# Side-chain swaps in an antibody Fv modelled against a bacterial Hpt domain

The binder covers a largely helical surface on its target, a bacterial Hpt domain-containing protein. At the centre lies a glycine-rich stretch with exposed backbone, flanked by aromatic and aliphatic side chains and edged with charged ones. All structures and outcomes described here are computed, and none has been tested by experiment.

Target sequence: MSEEKIVVHIDIDLEDLIPGFLDNRQKDIRNLESALQENDFETLRSIGHNLKGVGGGYGFSGITEMGAEIEKGAKASDPESVSDNVKKLSHYLSSVEIIYDEV

Starting Fv: VH: QVQLVQSGAEVKKPGASVKVSCKASGYNFLLNIIHWVRQAPGQGLEWMGTIIAASSETNYAQKFQGRVSMTRDTSTSTVYMELSSLRYEDTAVYYCARELYTPGGGDFPFFLHALDYWGQGTLVTVSS VL: QSVLTQPASVSGSPGQSITISCTGTSSDVDYYDDVSWYQQHPGKAPKLMIYEASKRPSGVSSRFSGSKSGNTASLTISGLQAEDEADYYCFSPETVFISVFGGGTKLTVL

Predicted complex (target, then binder):
Amino acid sequence: MSEEKIVVHIDIDLEDLIPGFLDNRQKDIRNLESALQENDFETLRSIGHNLKGVGGGYGFSGITEMGAEIEKGAKASDPESVSDNVKKLSHYLSSVEIIYDEV
Amino acid sequence: QVQLVQSGAEVKKPGASVKVSCKASGYNFLLNIIHWVRQAPGQGLEWMGTIIAASSETNYAQKFQGRVSMTRDTSTSTVYMELSSLRYEDTAVYYCARELYTPGGGDFPFFLHALDYWGQGTLVTVSS
Amino acid sequence: QSVLTQPASVSGSPGQSITISCTGTSSDVDYYDDVSWYQQHPGKAPKLMIYEASKRPSGVSSRFSGSKSGNTASLTISGLQAEDEADYYCFSPETVFISVFGGGTKLTVL
């Protein structure tokens, strides 16, 4: 019935950057899914590493956390772990609701 | 160009609180993760926590949970660390440091869990 | 109790190479690609020497190199010089949001 939303508070001065940031995360998901099909663990590691690094700067802790888990799974050559965390990331992004705070 | 300038030394009594400031300049303050690190005399570095400038989200070392509060003021590009219920063992130099970031493939900067610029340090002495 | 273990001290003569180790538990090995190293002279703030286990920031001498193997990260200083005498710290995530410093290593140049 109710959709559970993940609320993220971001400074209003960053509002113009966020749609593009989130669009690039959707591209990351498509690239992760493609690399999983090919068992390309180096590409999975690289994307996971990038996700870990870009999430914290805007306060998207879920992106940071799932990026770290994707990187970890890719280093272990564990496609099931990577696949599970890609699904979690996709769900996170679809569940995010952004509240822009005043300075 | 990048600078982190901290407030001056403080002398406090046990049980008091201290609030140390760290003013950032020379870069976009909102694309920033600030770490607080302390060093007791003759001792090593001790990580205290982080604040994300864009969101005010904080993460604290377990040891400081309940005693530390990190905040920021975007209008002055300043972060603050407040430590309450001070004890003699809280005597230390307190540093702010920013997390290294690089351009993310022409997209957005990404953070690398390293501390590339440090403030000059603020000595806090807890003495009766 | 996540701990990064460093030797308390190391020493070397000018021109030699030395290595400082930073060893965590088995669980910490997943974060060792994110290890960074700091040099601290007395009375000064720390200076970043190595990040992402093996990368040097601009302006850091190529005499400093980093590596990792298993649950151990290493800082190697080649061509040891008097000004390298300092304290050295490793720094690593304990979790993705929580970080920890090693205990520090005093390098003496004899």
């Amino acid at each position: 019935m109710s959709e559970e939303k993940i609320v993220v508070h971001i400074d209003i001065d960053l509002e113009d950057l966020i749609p593009g940031f989130l669009d690039n995360r959707q591209k990351d998901i498509r690239n992760l899914e493609s690399a999983l099909q090919e068992n390309d663990f180096e590409t999975l590691r690289s994307i996971g590493h990038n996700l870990k690094g870009v999430g914290g700067g805007y306060g998207f802790s879920g992106i940071t956390e799932m990026g770290a888990e994707i990187e970890k799974g890719a280093k272990a050559s564990d496609p099931e772990s990577v696949s599970d965390n890609v699904k979690k990331l996709s769900h996170y992004l679809s569940s995010v609701e952004i509240i822009y705070d005043e300075v | 160009q990048v600078q982190l300038v901290q407030s001056g030394a403080e002398v406090k009594k046990p049980g008091a609180s201290v609030k140390v400031s760290c003013k950032a300049s020379g870069y976009n303050f909102l694309l920033n993760i600030i770490h607080w690190v302390r060093q007791a005399p003759g001792q090593g570095l001790e990580w205290m926590g982080t604040i994300i400038a864009a969101s005010s989200e904080t993460n604290y070392a377990q040891k400081f949970q309940g005693r530390v509060s990190m905040t920021r003021d975007t209008s002055t590009s300043t972060v603050y660390m407040e430590l309450s219920s001070l004890r003699y063992e809280d005597t230390a130099v307190y540093y702010c440091a920013r997390e290294l970031y690089t351009p993310g493939g022409g997209d957005f900067p990404f953070f690398l869990h390293a501390l590339d610029y440090w403030g000059q340090g603020t000595l806090v002495t807890v003495s009766s | 109790q996540s701990v990064l273990t460093q030797p308390a001290s190391v020493s070397g003569s000018p021109g030699q190479s030395i290595t400082i180790s930073c060893t965590g538990t088995s669980s910490d090995v997943d974060y060792y690609d994110d290890v960074s190293w700091y040099q601290q002279h007395p009375g000064k703030a720390p200076k970043l020497m190595i990040y992402e286990a093996s990368k040097r920031p601009s302006g850091v001498s190529s005499r400093f190199s980093g590596s990792k193997s298993g649950n151990t990260a290493s800082l190697t200083i080649s061509g040891l010089q008097a000004e390298d005498e300092a304290d050295y710290y490793c720094f690593s995530p304990e979790t993705v949001f929580i970080s920890v410093f090693g205990g520090g290593t005093k390098l003496t140049v004899l």

Numbering runs sequentially along each chain and follows no antibody scheme. Binder residues carry the prefix VH or VL; numbered residues without one belong to the target. Each mutant is made from, and compared with, the working design, meaning the best so far.

## Methionine at VH 52, glutamine at VL 33 and lysine at VL 52

The first mutant has methionine in place of VH Ile52, glutamine in place of VL Asp33 and lysine in place of VL Glu52. The isoleucine rests on Gly56 and Gly59, the aspartate pairs with Lys75 near Glu71, and the glutamate grazes His49. The calculation strongly disfavors the combination. No reliable pose emerges, so contacts cannot explain the loss, and no single swap can be blamed.

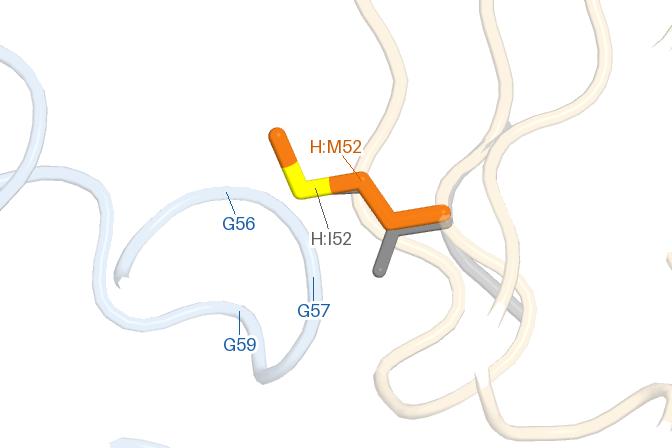
Methionine in place of VH Ile52, with the old side chain gray, the new one orange, and target residues Gly56, Gly57 and Gly59 blue. Dashes in these pictures mark polar contacts in a single prediction; the text counts only contacts that most of the models share.

## Threonine at VL 96

Threonine goes in place of VL Val96, which lies against Thr64 and Ala68. Predicted binding is essentially unchanged, and valine stays. Threonine keeps the contact with Thr64 but not Ala68; its similar branched shape probably makes it tolerable.

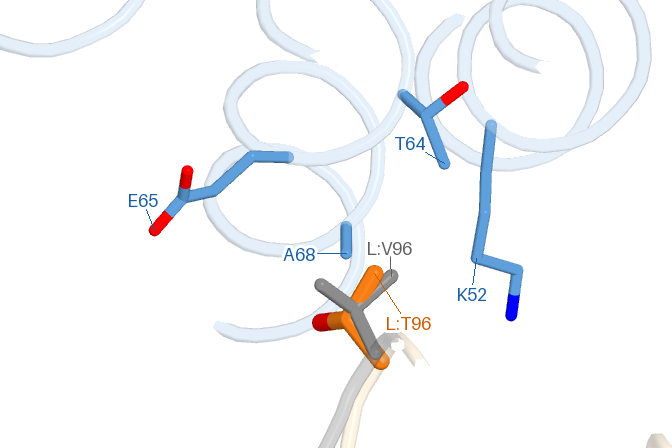
Threonine in place of VL Val96, beside Lys52, Thr64, Glu65 and Ala68.

## Histidine at VH 111

This mutant carries histidine in place of VH Phe111, a CDR-H3 residue that covers Gly57 and shares a backbone hydrogen bond with Gly53. It is superior by the score and becomes the working design. Histidine makes no persistent target contact, but VH Phe110 takes over the bond to Gly53, while VH Asp107 and VH Pro109 reach Val54. Although some packing is lost elsewhere, the gain may come from the loop settling differently.

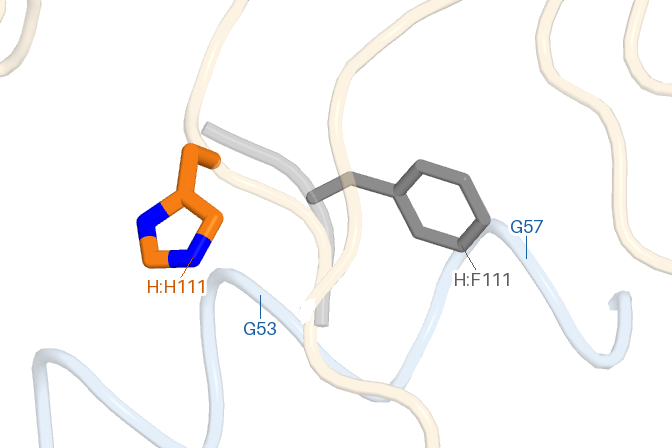
Histidine in place of VH Phe111, with Gly53 and Gly57.

## Aspartate at VL 97

VL Phe97 lies across Ser61, Thr64 and Glu65. Aspartate in its place brings a large predicted loss. The ring's packing disappears, the new carboxylate sits near the like-charged Glu65, and VH Glu57 loses its hydrogen bond to Ser61. Lost packing is a likely cause, perhaps compounded by repulsion.

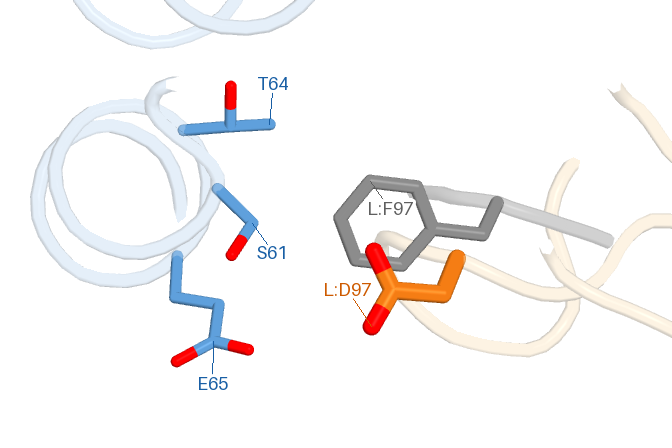
Aspartate in place of VL Phe97, with Ser61, Thr64 and Glu65.

## Glutamine at VL 97

Glutamine in place of VL Phe97 offers a neutral amide to the same patch of Ser61, Thr64 and Glu65. The swap is predicted to weaken binding greatly. Glutamine only brushes Ser61 and Glu65, and the bond from VH Glu57 again vanishes. Since neutral and acidic replacements both fare badly, the broad nonpolar ring seems to be what matters.

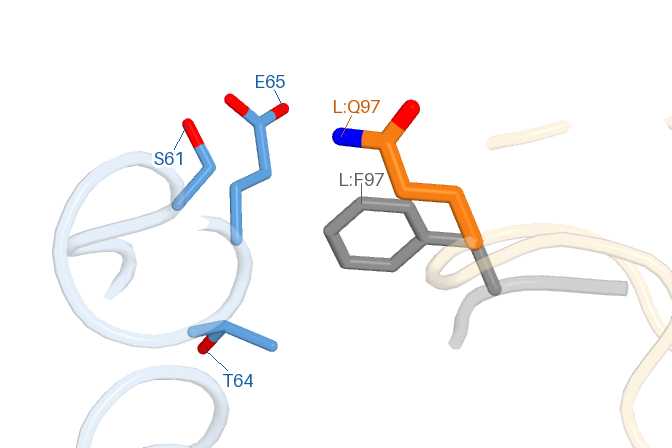
Glutamine in place of VL Phe97, with Ser61, Thr64 and Glu65.

## Lysine at VH 107

VH Asp107 hydrogen-bonds to Asn24, forms a salt bridge with Arg25 and touches Val54. With lysine in its place, the mutant is far inferior by the score. The lysine lies against Leu17 and makes a backbone hydrogen bond to Tyr58. These contacts apparently cannot make up for removing the acidic partner of Asn24 and Arg25.

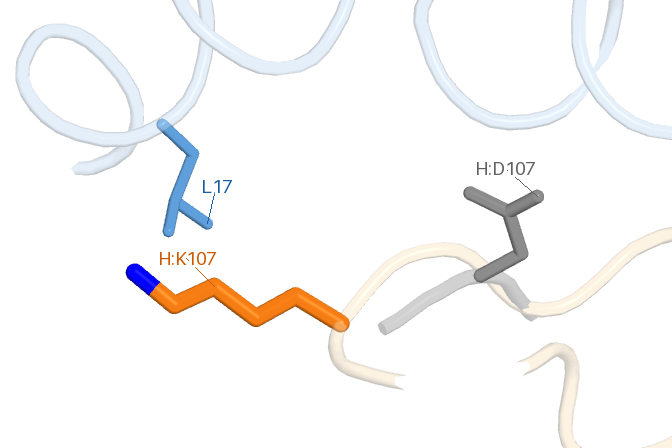
Lysine in place of VH Asp107 near Leu17, with the old binder superposed on the new pose.

## Leucine at VH 54

Here leucine stands in place of VH Ala54, which sits against Tyr58 and bonds backbone to backbone with Asp11. The predicted loss is large. Leucine touches Leu14 and Tyr58, but the pose shifts, and both the Asp11 bond and the bond from VH Glu57 to Ser61 are gone. A small side chain may be needed to let the backbones meet.

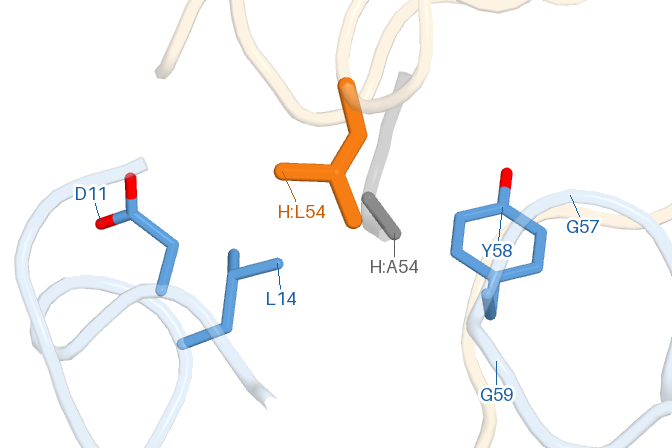
Leucine in place of VH Ala54, among Asp11, Leu14, Gly57, Tyr58 and Gly59.

## Histidine at VH 55

VH Ser55 makes only glancing contact with His9 and Gly59. Histidine in its place is heavily disfavored by the calculation. It lies against Tyr58 and Gly59 and hydrogen-bonds to the Gly59 backbone, yet VH Ile52 leaves Gly56 and VH Ala54 leaves Tyr58. The ring seems to gain its contacts at its neighbours' expense.

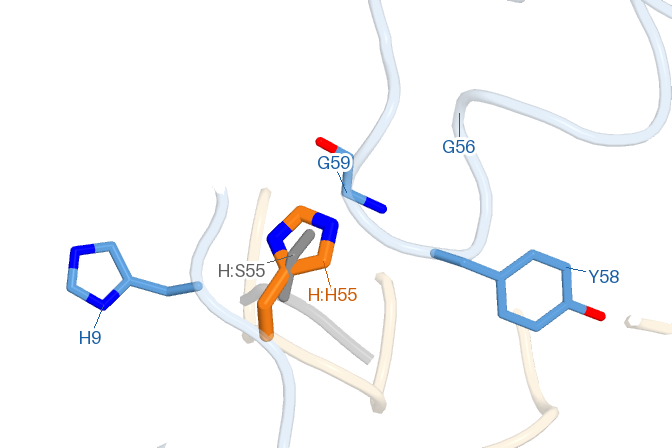
Histidine in place of VH Ser55, with His9, Gly56, Tyr58 and Gly59.

## Serine at VH 107

Serine in place of VH Asp107 puts a small neutral group where the acid meets Asn24, Arg25 and Val54. Binding is predicted to weaken sharply. The mutant has no dependable pose to inspect, but together with the lysine result it suggests that losing the carboxylate is costly even without charge reversal.

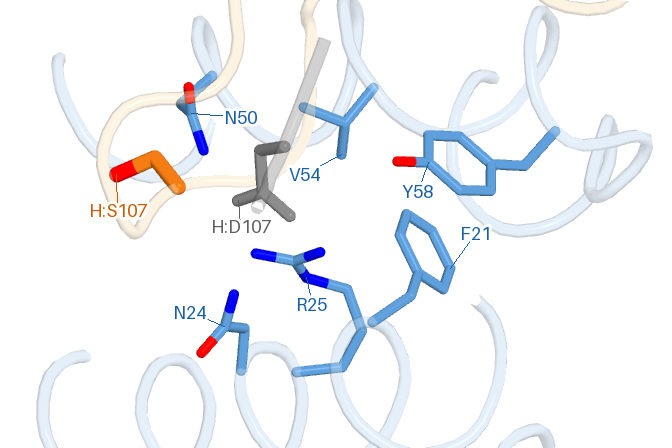
Serine in place of VH Asp107, superposed on the earlier design's pose near Phe21, Asn24, Arg25 and Val54.

## Methionine at VH 110

In the working design, VH Phe110 covers Gly57 and holds the backbone bond to Gly53. Methionine in its place gives a predicted gain and is carried forward. It lies along His49, Asn50, Gly53 and Val54, while the backbone bond passes to VH His111 and VH Phe108 regains Gly20 and Phe21. A flexible nonpolar chain probably follows this helix better than a rigid ring does.

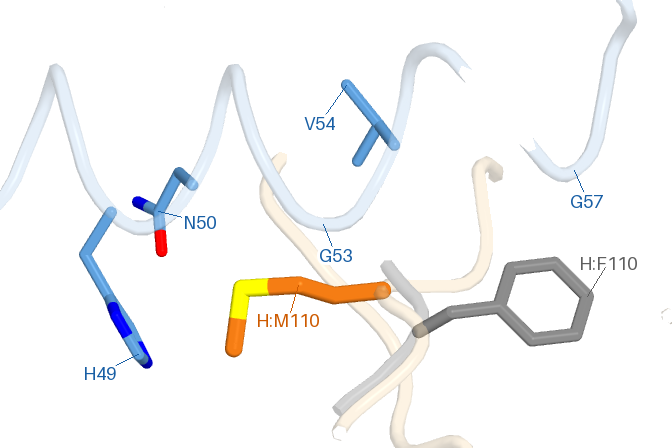
Methionine in place of VH Phe110, with His49, Asn50, Gly53, Val54 and Gly57.

## Asparagine at VH 55

Asparagine goes in place of VH Ser55, which still only skims His9 and Gly59. The mutant is inferior by the score. Like histidine, asparagine hydrogen-bonds to the Gly59 backbone with no net benefit. The contacts do not clearly explain the loss, though serine may simply fit this turn better.

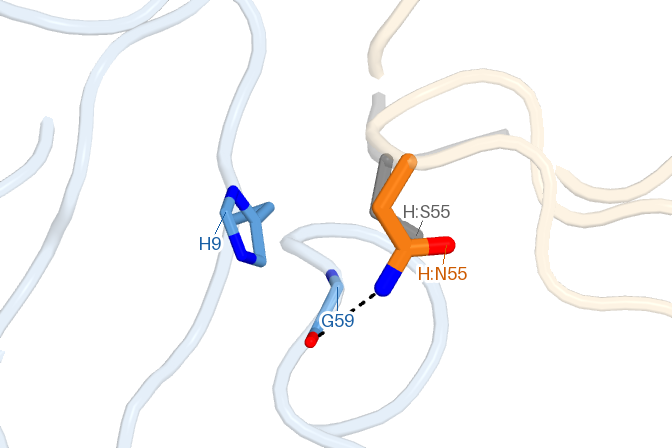
Asparagine in place of VH Ser55, beside His9 and Gly59.

## Alanine at VH 55, glutamate at VL 33 and glutamine at VL 52

This mutant combines alanine in place of VH Ser55, glutamate in place of VL Asp33 and glutamine in place of VL Glu52. Beforehand, the serine grazes His9 and Gly59, the aspartate pairs with Lys75, and VL Glu52 hydrogen-bonds to His49. A large predicted loss follows.

Alanine makes only faint contacts. VL Glu33 keeps the salt bridge but approaches Glu71, and VL Gln52 lacks the His49 bond. The links from VH Glu57 to Ser61 and from VH Arg72 to Asp11 also break. Any of these changes could contribute.

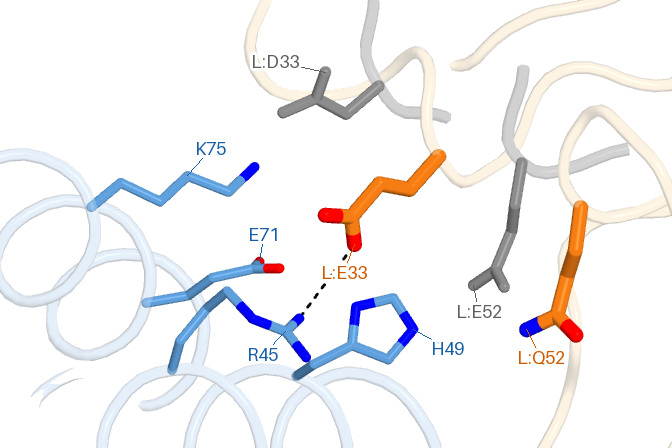
Glutamate in place of VL Asp33 and glutamine in place of VL Glu52, with Arg45, His49, Glu71 and Lys75.

## Phenylalanine at VH 28

VH Asn28, in CDR-H1, has no lasting contact with the target. The calculation disfavors phenylalanine in its place. The ring finds no stable partner either; elsewhere, VH Met110 leaves His49 and VL Asp33 nears Glu71. How the swap would cause these changes is unclear.

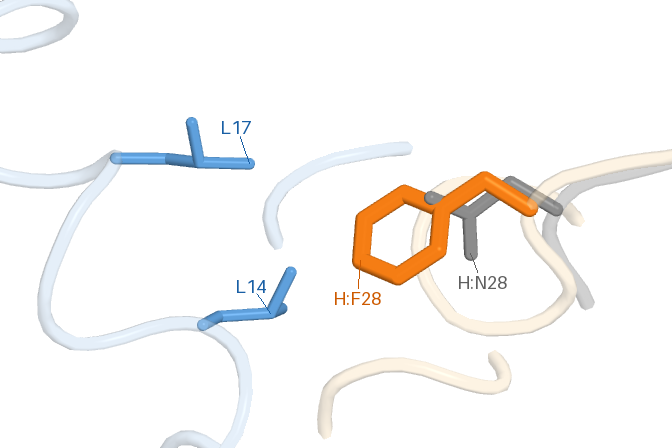
Phenylalanine in place of VH Asn28, with Leu14 and Leu17.

## Phenylalanine at VH 28, glutamate at VH 108 and leucine at VH 109

Phenylalanine in place of VH Asn28 now comes with glutamate in place of VH Phe108 and leucine in place of VH Pro109. The old ring touches Leu17, Gly20, Phe21 and Tyr58, and the proline rests on Tyr58. Together the swaps are predicted to strengthen binding, and all three enter the working design.

VH Glu108 stays against Phe21 and Tyr58 while adding a hydrogen bond to Asn24 and a salt bridge with Arg25. VH Leu109 makes a backbone hydrogen bond to Tyr58, VH Leu31 reaches Leu14, and VH Phe28 still lacks a steady contact. Because the VH 28 swap is disfavored alone, the gain plausibly arises in CDR-H3, although the two swaps there cannot be separated.

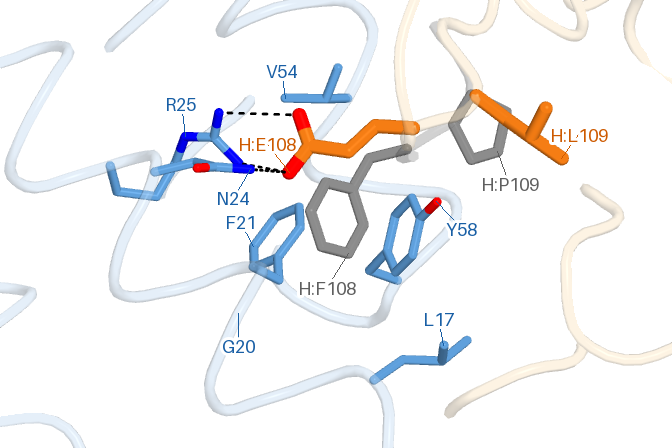
Glutamate in place of VH Phe108 and leucine in place of VH Pro109, near Phe21, Asn24, Arg25 and Tyr58.

## Phenylalanine at VH 30, proline at VH 54 and tyrosine at VH 55

The swaps are phenylalanine in place of VH Leu30, proline in place of VH Ala54 and tyrosine in place of VH Ser55. The leucine lies on Asp11 and Leu14, the alanine bonds to Asp11 and touches Tyr58, and the serine skims His9, Gly59 and Val103. By the score, the mutant is far inferior.

Phenylalanine and proline hardly reach the target, tyrosine bonds to the Gly59 backbone, and VH Arg72 releases Val103. Proline has no amide hydrogen, which could explain the missing Asp11 bond, but added bulk at the other positions may also matter.

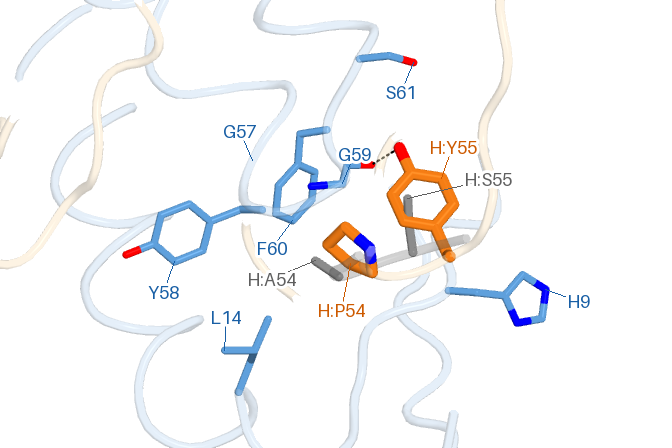
Proline in place of VH Ala54 and tyrosine in place of VH Ser55, near His9, Leu14, Gly57, Tyr58 and Gly59.

## Threonine at VH 56

Threonine stands in place of VH Ser56, which just reaches Val103. The calculation shows no clear preference, so serine remains. Threonine makes no consistent target contact, suggesting that this position contributes little.

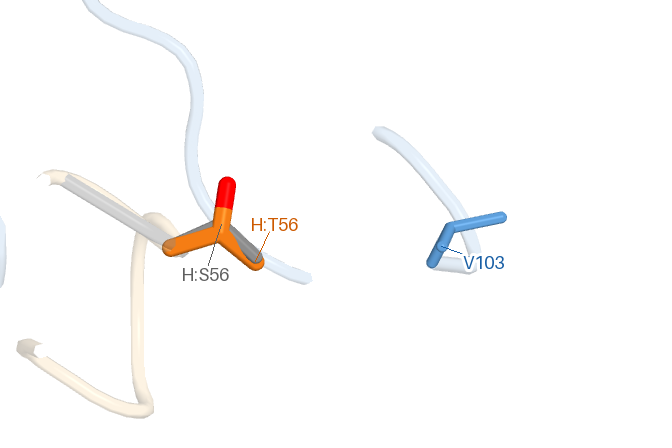
Threonine in place of VH Ser56, with Val103.

## Methionine at VH 109

VH Leu109 makes a backbone hydrogen bond to Tyr58. Methionine in its place leaves predicted binding about level, and leucine is kept. The bond persists, although VH Leu31 loses Leu14. A contact made through the backbone presumably accommodates either side chain.

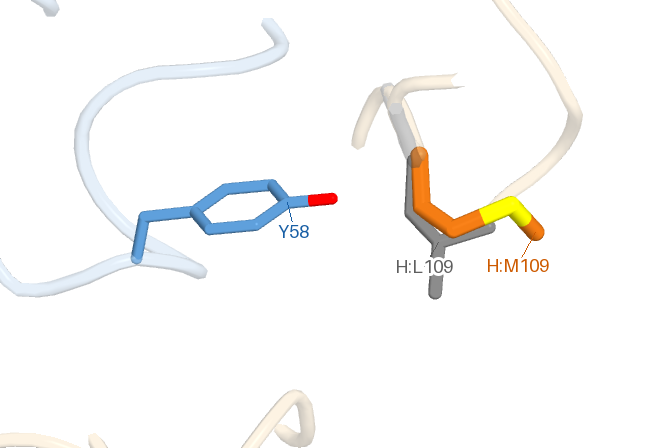
Methionine in place of VH Leu109, beside Tyr58.

## The resulting design

The best design carries VH Phe28, VH Glu108, VH Leu109, VH Met110 and VH His111, with VL unchanged. It is far superior to the starting Fv by the score, and its interface is predicted with confidence.

Final Fv: VH: QVQLVQSGAEVKKPGASVKVSCKASGYFFLLNIIHWVRQAPGQGLEWMGTIIAASSETNYAQKFQGRVSMTRDTSTSTVYMELSSLRYEDTAVYYCARELYTPGGGDELMHLHALDYWGQGTLVTVSS VL: QSVLTQPASVSGSPGQSITISCTGTSSDVDYYDDVSWYQQHPGKAPKLMIYEASKRPSGVSSRFSGSKSGNTASLTISGLQAEDEADYYCFSPETVFISVFGGGTKLTVL

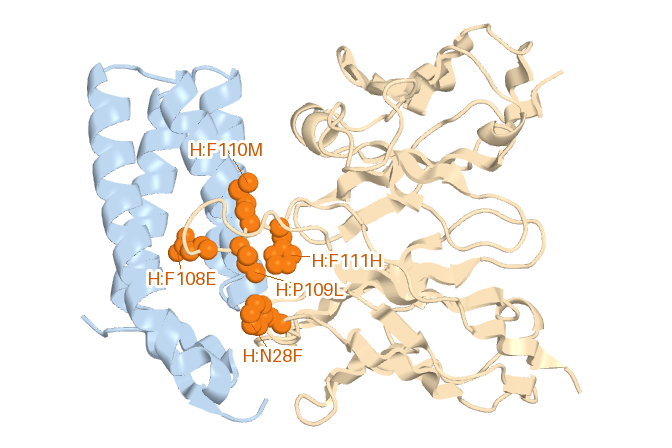
The whole final complex, with the target pale blue, the binder pale orange and the side chains that differ from the start as orange spheres.

## What the target asks of a binder

The predictions favor a CDR-H3 that follows the glycine-rich helix, with flexible methionine at VH 110 and histidine at VH 111 each preferred to phenylalanine, and a backbone bond to Gly53. They also favor an acid facing Asn24 and Arg25. VH Asp107 first fills that role, tolerating neither lysine nor serine, and VH Glu108 fills it in the final model. VH 109 accepts leucine or methionine.

In CDR-H2, the calculation prefers small residues: alanine at VH 54, bonded to the Asp11 backbone, and serine at VH 55. In VL, it prefers an aromatic ring at position 97, over Ser61, Thor64 and Glu65. Other modelled contacts are not tested singly. These include nonpolar packing by VH Leu30, VH Leu31, VH Ile33 and VH Ile52, and polar links from VH Glu57 to Ser61, VH Arg72 to Asp11, VL Asp33 to Lys75, VL Asp34 to Lys52 and VL Glu52 to His49.

On these predictions, the changes to avoid are enlarging VH 54 or VH 55, trading the VL 97 ring for a polar side chain, and leaving Arg25 without an acidic partner. An added hydrogen bond, such as that to Gly59, does not by itself bring a predicted gain.